# Side-chain changes in a minibinder against the flagellar secretion chaperone FliS

Target sequence (bacterial FliS): MNAYTKNARAAYVKKDLENLSREEIVVKLYEALRIRLQAAIEEINDGNIARKAEHLSRGLAIVLELQASLDMEQGGEIAVNLNSLYNYLVSDLVTANLKNDTQKIVEALKVVEPLLEAWTEIARGKKSEARPEGENVEYVASSSQPDLTAINY

Starting binder sequence: QMTFLERLFEFLSNGEESVFRSVIKKLAFEMFKEFKIEELLTIAIEFFGEDDLEFFEEEEEEEEE

Predicted structure:
Amino acid sequence: MNAYTKNARAAYVKKDLENLSREEIVVKLYEALRIRLQAAIEEINDGNIARKAEHLSRGLAIVLELQASLDMEQGGEIAVNLNSLYNYLVSDLVTANLKNDTQKIVEALKVVEPLLEAWTEIARGKKSEARPEGENVEYVASSSQPDLTAINY
Amino acid sequence: QMTFLERLFEFLSNGEESVFRSVIKKLAFEMFKEFKIEELLTIAIEFFGEDDLEFFEEEEEEEEE
């Protein structure tokens, strides 16, 4: 039964997402966004315009959801600035989709990547045990230390 | 207008990419408490439930770069 198969997949994805910390959910959204943008560049280069359009549409949906989740009342000027950055991403990716312009996607990635990097640090810094310390930021991330407490959250 | 965005991207065009990235990271670091994260979880569950394959593909490809 197709409906049962669809419900089983939805329950499986929900279970995976509910096991992540709130900050890790944001990391997953930015990771998905980056993957979609990189795939869109490849599809444009390969001439697969329909596939590119689907990747960019999915990426745009992620940006819009992140933007909608900003608390503009609590965030003040910083929220206004980040909201402007999301507006830029939306406009840039809409243009890329209309014109098949990979440079516009590359420009978007230059914004997405530091955002992803920062959220990854936020998600890991919330553990408080593995202090990221400013000296070896990228080195700390390469550790194979499993998070012993993440299993039960 | 000569907005935050115009000033931000001026760093990039001047070759000051590390400043460009630092400003963007600062936005995230200062704003993470101001995201409605519970709403993001709800939306992510609905969103990725339709695209199960994309959600899980990161573990299979690993890094080839």

The site on FliS is mostly helical, with nonpolar residues such as Leu17, Leu82, Leu85 and Trp119 alongside charged ones such as Arg22, Arg58 and Glu117. The 65-residue binder meets it with three helices and adjoining loops. Structures and outcomes are computed, not measured, and reflect how a structure prediction model judges each variant's interface.

Each variant is built on, and compared with, the best design so far. Target residues are labelled FliS; all others are the binder's.

## Phe9→Leu and Glu34→Gln

This pair is predicted to impair binding. In helix 1, Leu9 keeps FliS Tyr88 but loses FliS Val111. In helix 2, Gln34 removes a like charge near FliS Asp71 and keeps their backbone hydrogen bond, but loses FliS Gln74. Reduced packing may outweigh the charge relief.

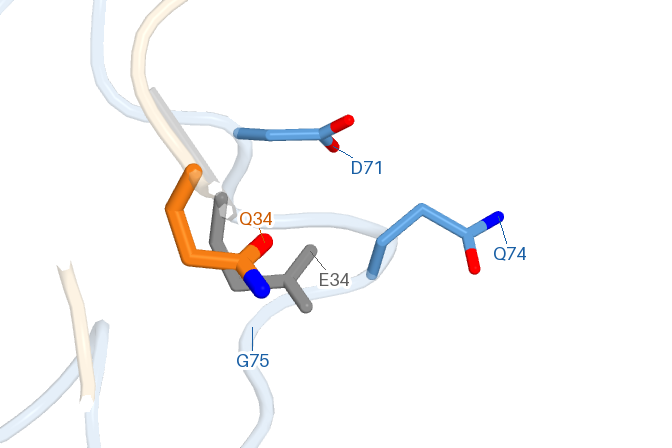
Glu34→Gln beside FliS Asp71, Gln74 and Gly75, with the old side chain gray, the new one orange and target residues blue. The close-ups each come from a single predicted structure, whose polar contacts are dashed; the text goes by what most predictions agree on, which may be fewer bonds.

## Phe9→Gln and Glu38→Trp

Computed binding goes down sharply, and the binder cannot be placed with confidence. A polar amide replaces the ring against FliS Tyr88 and Val111, while helix 3 gives up the charge that pairs with FliS Arg22. Either could contribute.

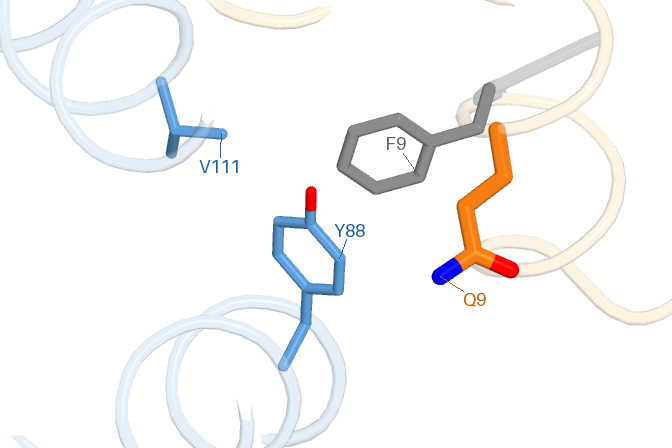
Phe9→Gln with FliS Tyr88 and Val111.

## Phe4→Val

The variant is a much poorer predicted binder, with an uncertain position. Phe4 in helix 1 rests against FliS Asn81. Valine is shorter and less suited to helices, though that lone contact hardly explains so large an effect.

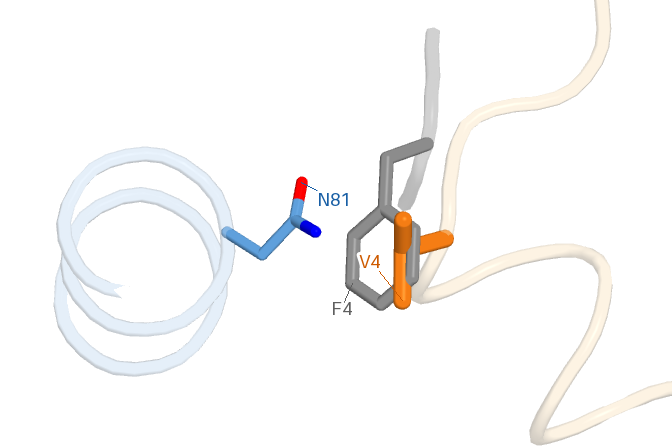
Phe4→Val with FliS Asn81.

## Phe35→Tyr

Predicted binding is essentially unchanged. This loop residue gains a hydrogen bond to FliS Tyr86 and keeps FliS Ser69, Leu70 and Trp119, but leaves FliS Leu66 and Leu82. Gain and loss may cancel, and Phe35 stays.

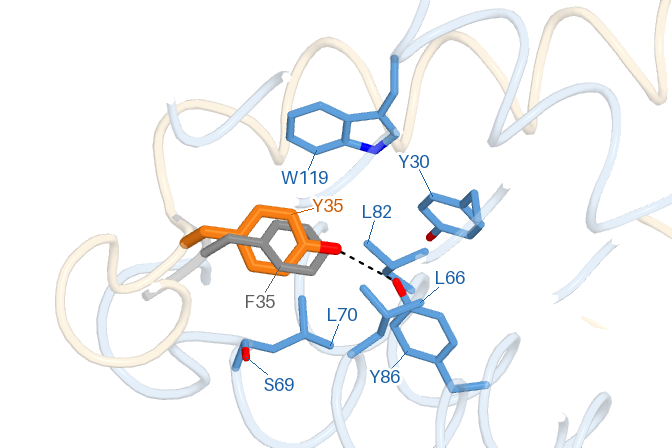
Phe35→Tyr among FliS Leu66, Leu82, Tyr86 and Trp119.

## Phe48→Leu

Computed binding holds about level. In helix 3, leucine keeps FliS Leu29 and trades FliS Leu17 and Ala32 for Lys28, so a smaller nonpolar group seems adequate. Phe48 is retained. As in the previous variant, the Glu38 salt bridge disappears without evident net cost.

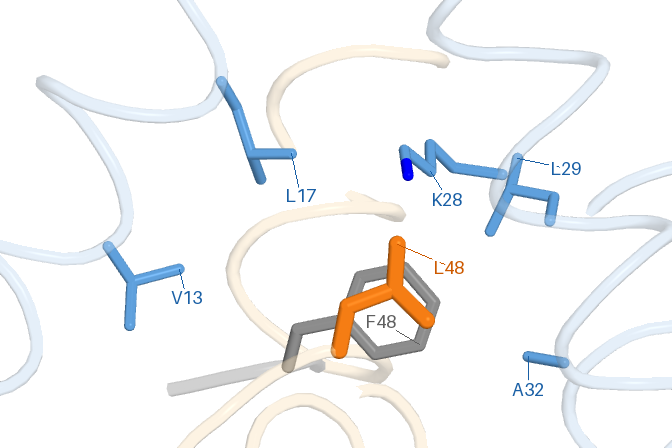
Phe48→Leu with FliS Leu17, Lys28, Leu29 and Ala32.

## Phe9→Leu and Lys36→Phe

Together these are predicted to impair binding severely, leaving no reliable placement. Loop residue Lys36 lies against FliS Ser69 and Asp71, where a nonpolar ring probably suits the acid less well. Leu9 also appears in an earlier poorer variant, so responsibility is unclear.

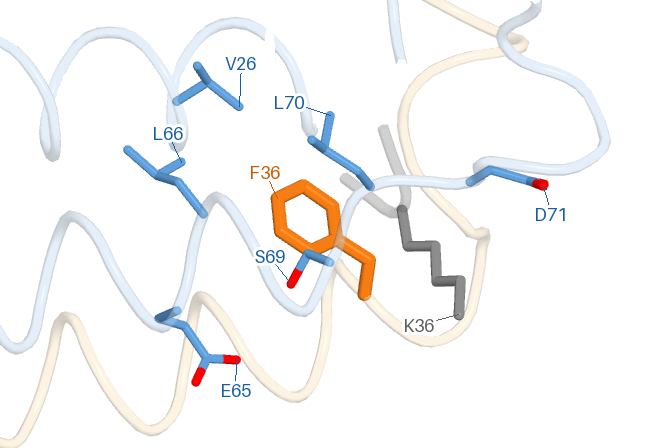
Lys36→Phe near FliS Ser69 and Asp71.

## Arg21→Tyr and Phe48→Tyr

Computed binding falls steeply, and the arrangement is uncertain. Tyrosine cannot reproduce the salt bridge from Arg21 in helix 2 to FliS Glu117. Position 48 tolerates leucine, but a hydroxyl may fit badly among FliS Leu17, Leu29 and Ala32.

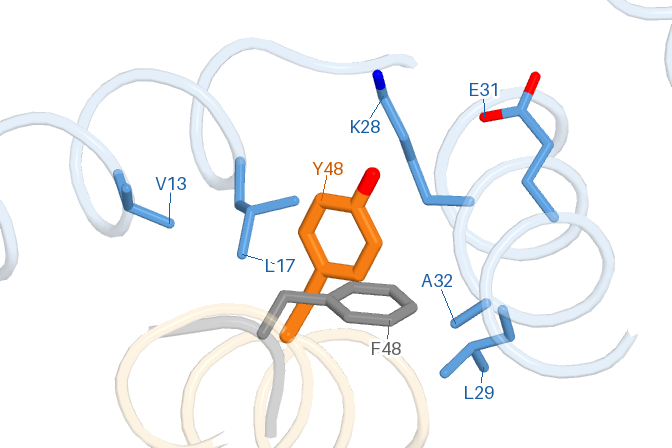
Phe48→Tyr with FliS Leu17, Leu29 and Ala32.

## Phe20→Gln

This is a far poorer predicted binder, with no dependable binding position. Phe20 in helix 2 lies against FliS Lys110. Its ring may cover the lysine's hydrocarbon stem, or support the binder's fold, better than glutamine can.

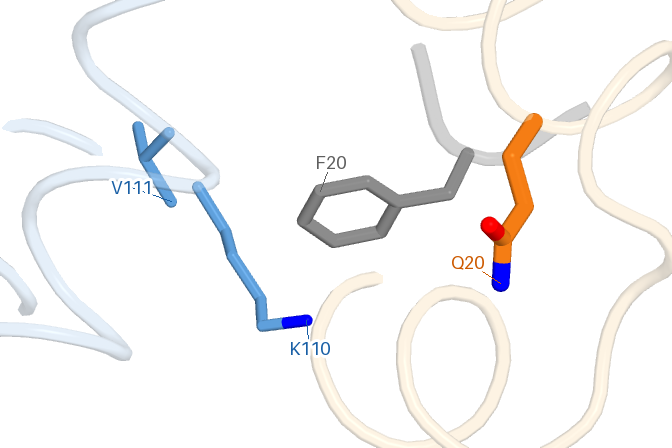
Phe20→Gln near FliS Lys110 and Val111, with the variant overlaid on the earlier design's pose.

## Met31→Tyr

The change is predicted to improve binding and is carried forward. Like methionine, this helix 2 tyrosine contacts FliS Ile78, Ala79 and Leu82. It exchanges FliS Gly75 for Leu70 and hydrogen-bonds to the FliS Asp71 backbone, while Glu34 loses its bond there. A ring with a polar tip appears to suit this nonpolar pocket edged by backbone.

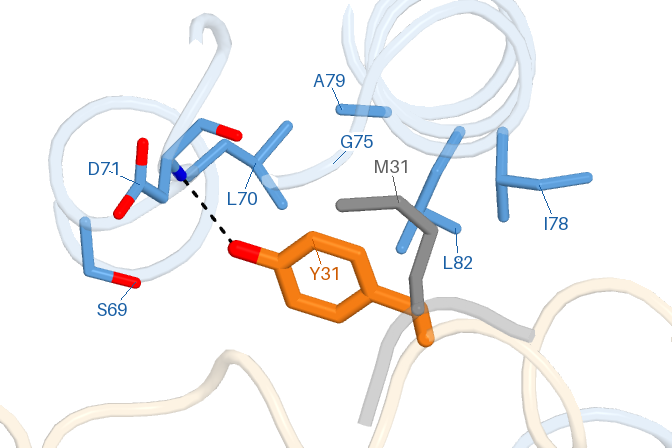
Met31→Tyr with FliS Leu70, Asp71, Ile78, Ala79 and Leu82.

## Lys33→His and Asp51→Tyr

Computed binding drops markedly. In helix 2, His33 loses the backbone hydrogen bond Lys33 makes to FliS Arg22. Loop residue 51, which only grazed FliS Arg58, now packs and hydrogen-bonds there. That gain may be outweighed elsewhere: Lys36 loses a salt bridge to FliS Asp71, and Leu40 leaves FliS Arg22 and Ile25.

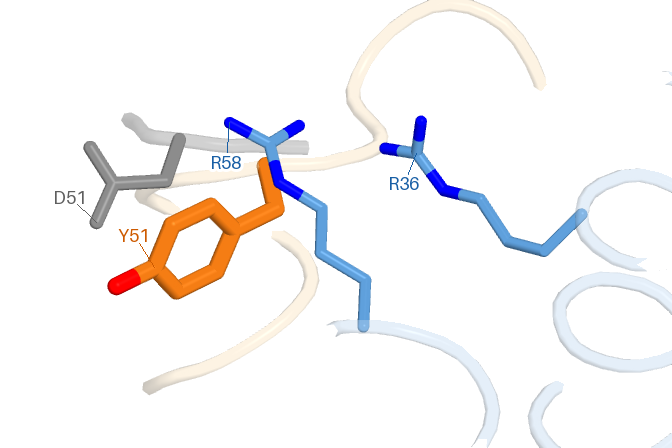
Asp51→Tyr near FliS Arg36 and Arg58.

## Asp51→Thr

This change alone is predicted to impair binding greatly. Thr51 has no lasting target contact, the Lys36 salt bridge again breaks, and the Phe35 backbone loses its bond to FliS Arg22. Aspartate may help by shaping the loop or offering negative charge near FliS Arg58.

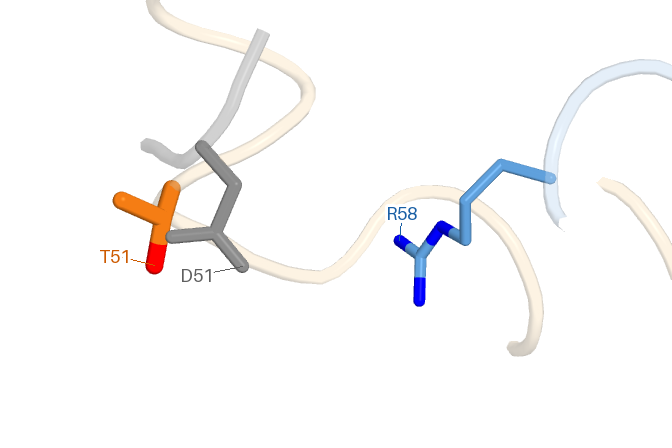
Asp51→Thr near FliS Arg58.

## Leu41→Tyr and Phe47→Leu

The result is a poorer predicted binder. In helix 3, Tyr41 keeps FliS Ile25 but trades FliS Leu17 and Glu18 for Ser21 and Arg22, bonding to the latter's backbone. Leu47 still touches FliS Ile62. Arg21 loses its salt bridge, suggesting that the new hydrogen bond comes at a wider cost.

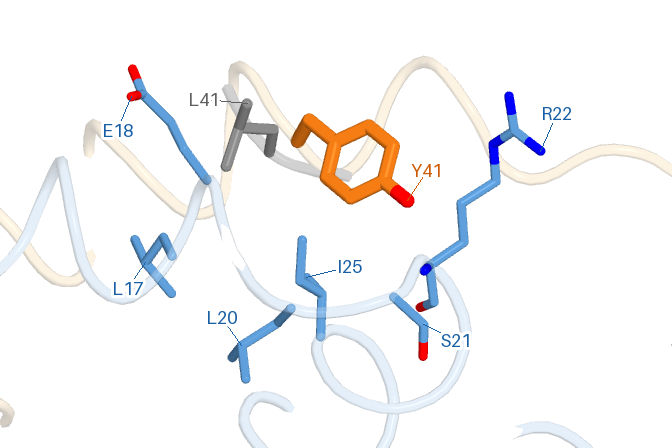
Leu41→Tyr with FliS Leu17, Ser21, Arg22 and Ile25.

## Arg21→Met and Tyr31→Lys

Computed binding goes down a long way, with no trustworthy placement. Methionine cannot form a salt bridge with FliS Glu117, and lysine brings charge to the pocket lined by FliS Leu70, Ile78 and Leu82. Both are plausible causes.

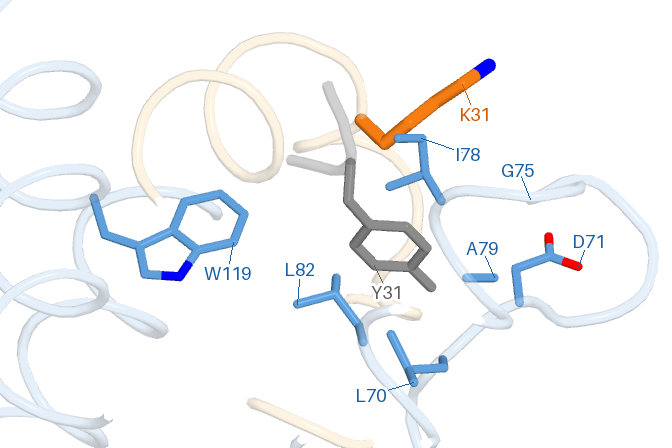
Tyr31→Lys among FliS Leu70, Ile78 and Leu82.

## Ser22→Lys and Ile24→Leu

These helix 2 changes are predicted to impair binding substantially. Neither residue at 22 makes steady target contact, and Leu24 meets the same FliS Leu85, Val111, Pro114 and Leu115 as isoleucine. The contacts do not explain the result.

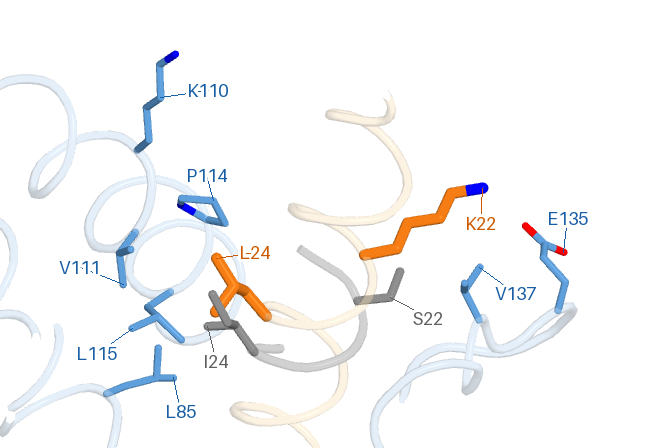
Ser22→Lys and Ile24→Leu, with FliS Leu85, Val111, Pro114 and Leu115.

## Phe47→Ile

Computed binding goes down. Ile47 keeps FliS Ile62 and adds FliS Glu65, but the backbone bonds from Lys33 and Phe35 to FliS Arg22 vanish, as does the Lys36 salt bridge. The ring may help seat helix 3 and the preceding loop.

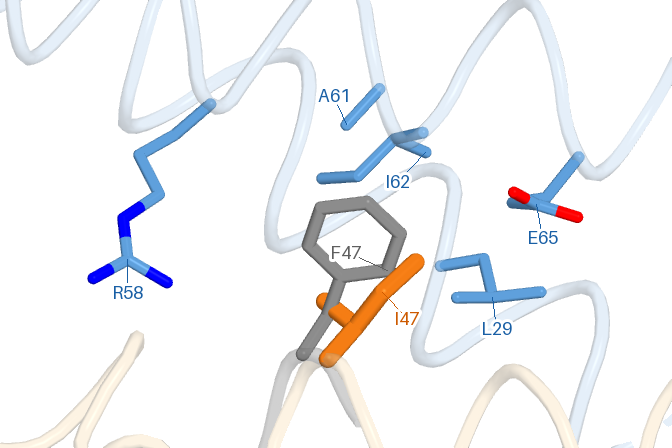
Phe47→Ile with FliS Ile62 and Glu65.

## Phe29→Tyr and Ile37→Lys

This variant is a better predicted binder, and both changes are kept. In helix 2, Tyr29 retains FliS Ala118 and Ile122 and now hydrogen-bonds to FliS Glu121. In helix 3, Lys37 still lies against FliS Arg22, adds FliS Ile25, and bonds to the backbone of FliS Glu18 and Leu20. Each adds a hydrogen-bond donor while preserving packing, but their contributions cannot be separated.

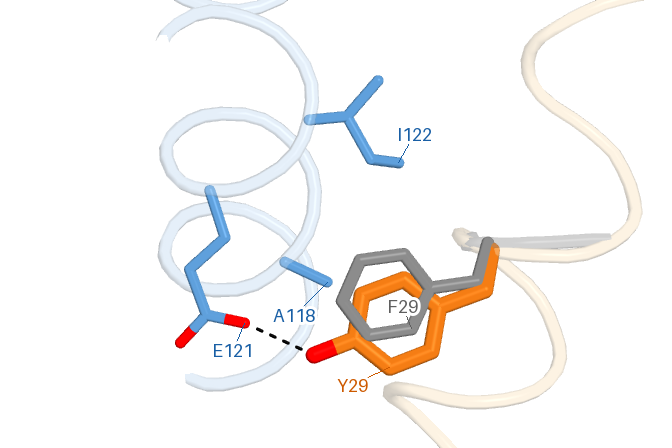
Phe29→Tyr with FliS Ala118, Glu121 and Ile122.

## Lys33→Gly and Leu41→Gln

Predicted binding is greatly impaired, and the binder's position is in doubt. Glycine may loosen helix 2 where its backbone bonds to FliS Arg22, while glutamine sets a polar group against FliS Leu17 and Ile25.

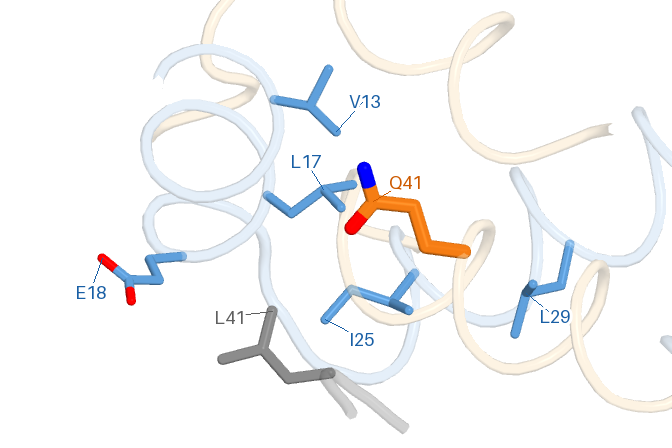
Leu41→Gln near FliS Leu17 and Ile25, with the variant overlaid on the earlier design's pose.

## Asp52→Ser

Computed binding falls sharply, with no convincing placement. Loop residue Asp52 forms salt bridges with FliS Arg36 and Arg58. Neutral serine cannot, which probably removes an anchor.

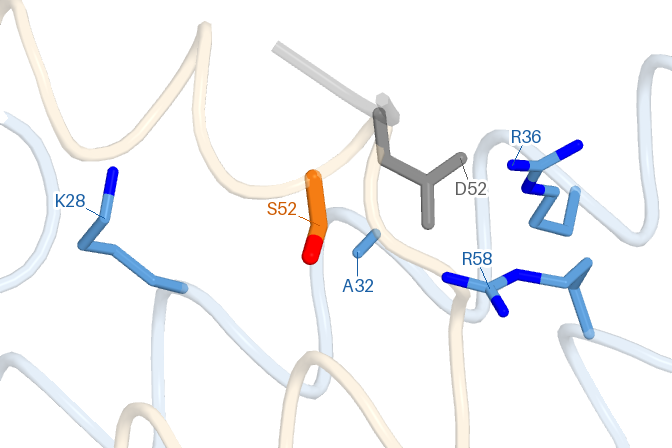
Asp52→Ser near FliS Arg36 and Arg58, with the variant overlaid on the earlier design's pose.

## The resulting design

The best design overall carries Phe29→Tyr, Met31→Tyr and Ile37→Lys. It is a far better predicted binder than the starting design, and its interface is modelled with confidence.

Final binder sequence: QMTFLERLFEFLSNGEESVFRSVIKKLAYEYFKEFKKEELLTIAIEFFGEDDLEFFEEEEEEEEE

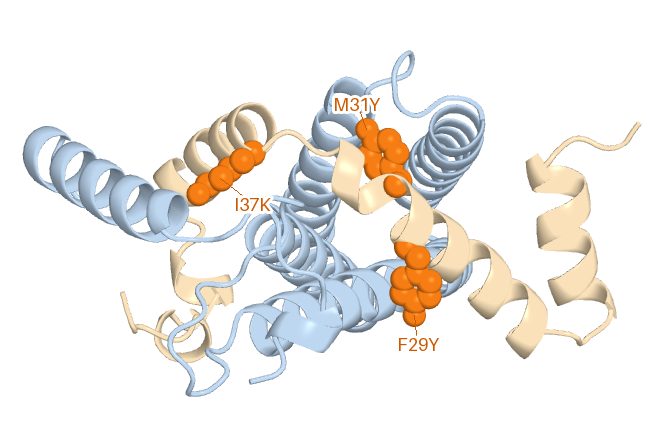
The final complex, with FliS pale blue, the binder pale orange and side chains that differ from the start as orange spheres.

## What FliS asks of a binder

The predictions favor nonpolar packing edged by hydrogen bonds. Tyr31 is the clearest case, filling the pocket at FliS Leu70, Ile78 and Leu82 while bonding to nearby backbone. Tyr29 and Lys37 are favored as a pair. An extra hydrogen bond is not enough, however: Tyr35 gains one yet loses packing, with no predicted benefit.

Single changes support keeping phenylalanine at 4, 20 and 47, and aspartate at 51 and 52 near the FliS arginines. Position 48 accepts phenylalanine or leucine. Phe9, Arg21, Ile24, Lys33, Lys36 and Leu41 also carry the interface and appear worth keeping, although they are altered only in pairs.

The predictions disfavor shrinking the rings at 4 and 47, neutralizing those aspartates and, less certainly, putting polar or charged groups against nonpolar patches without a bonding partner.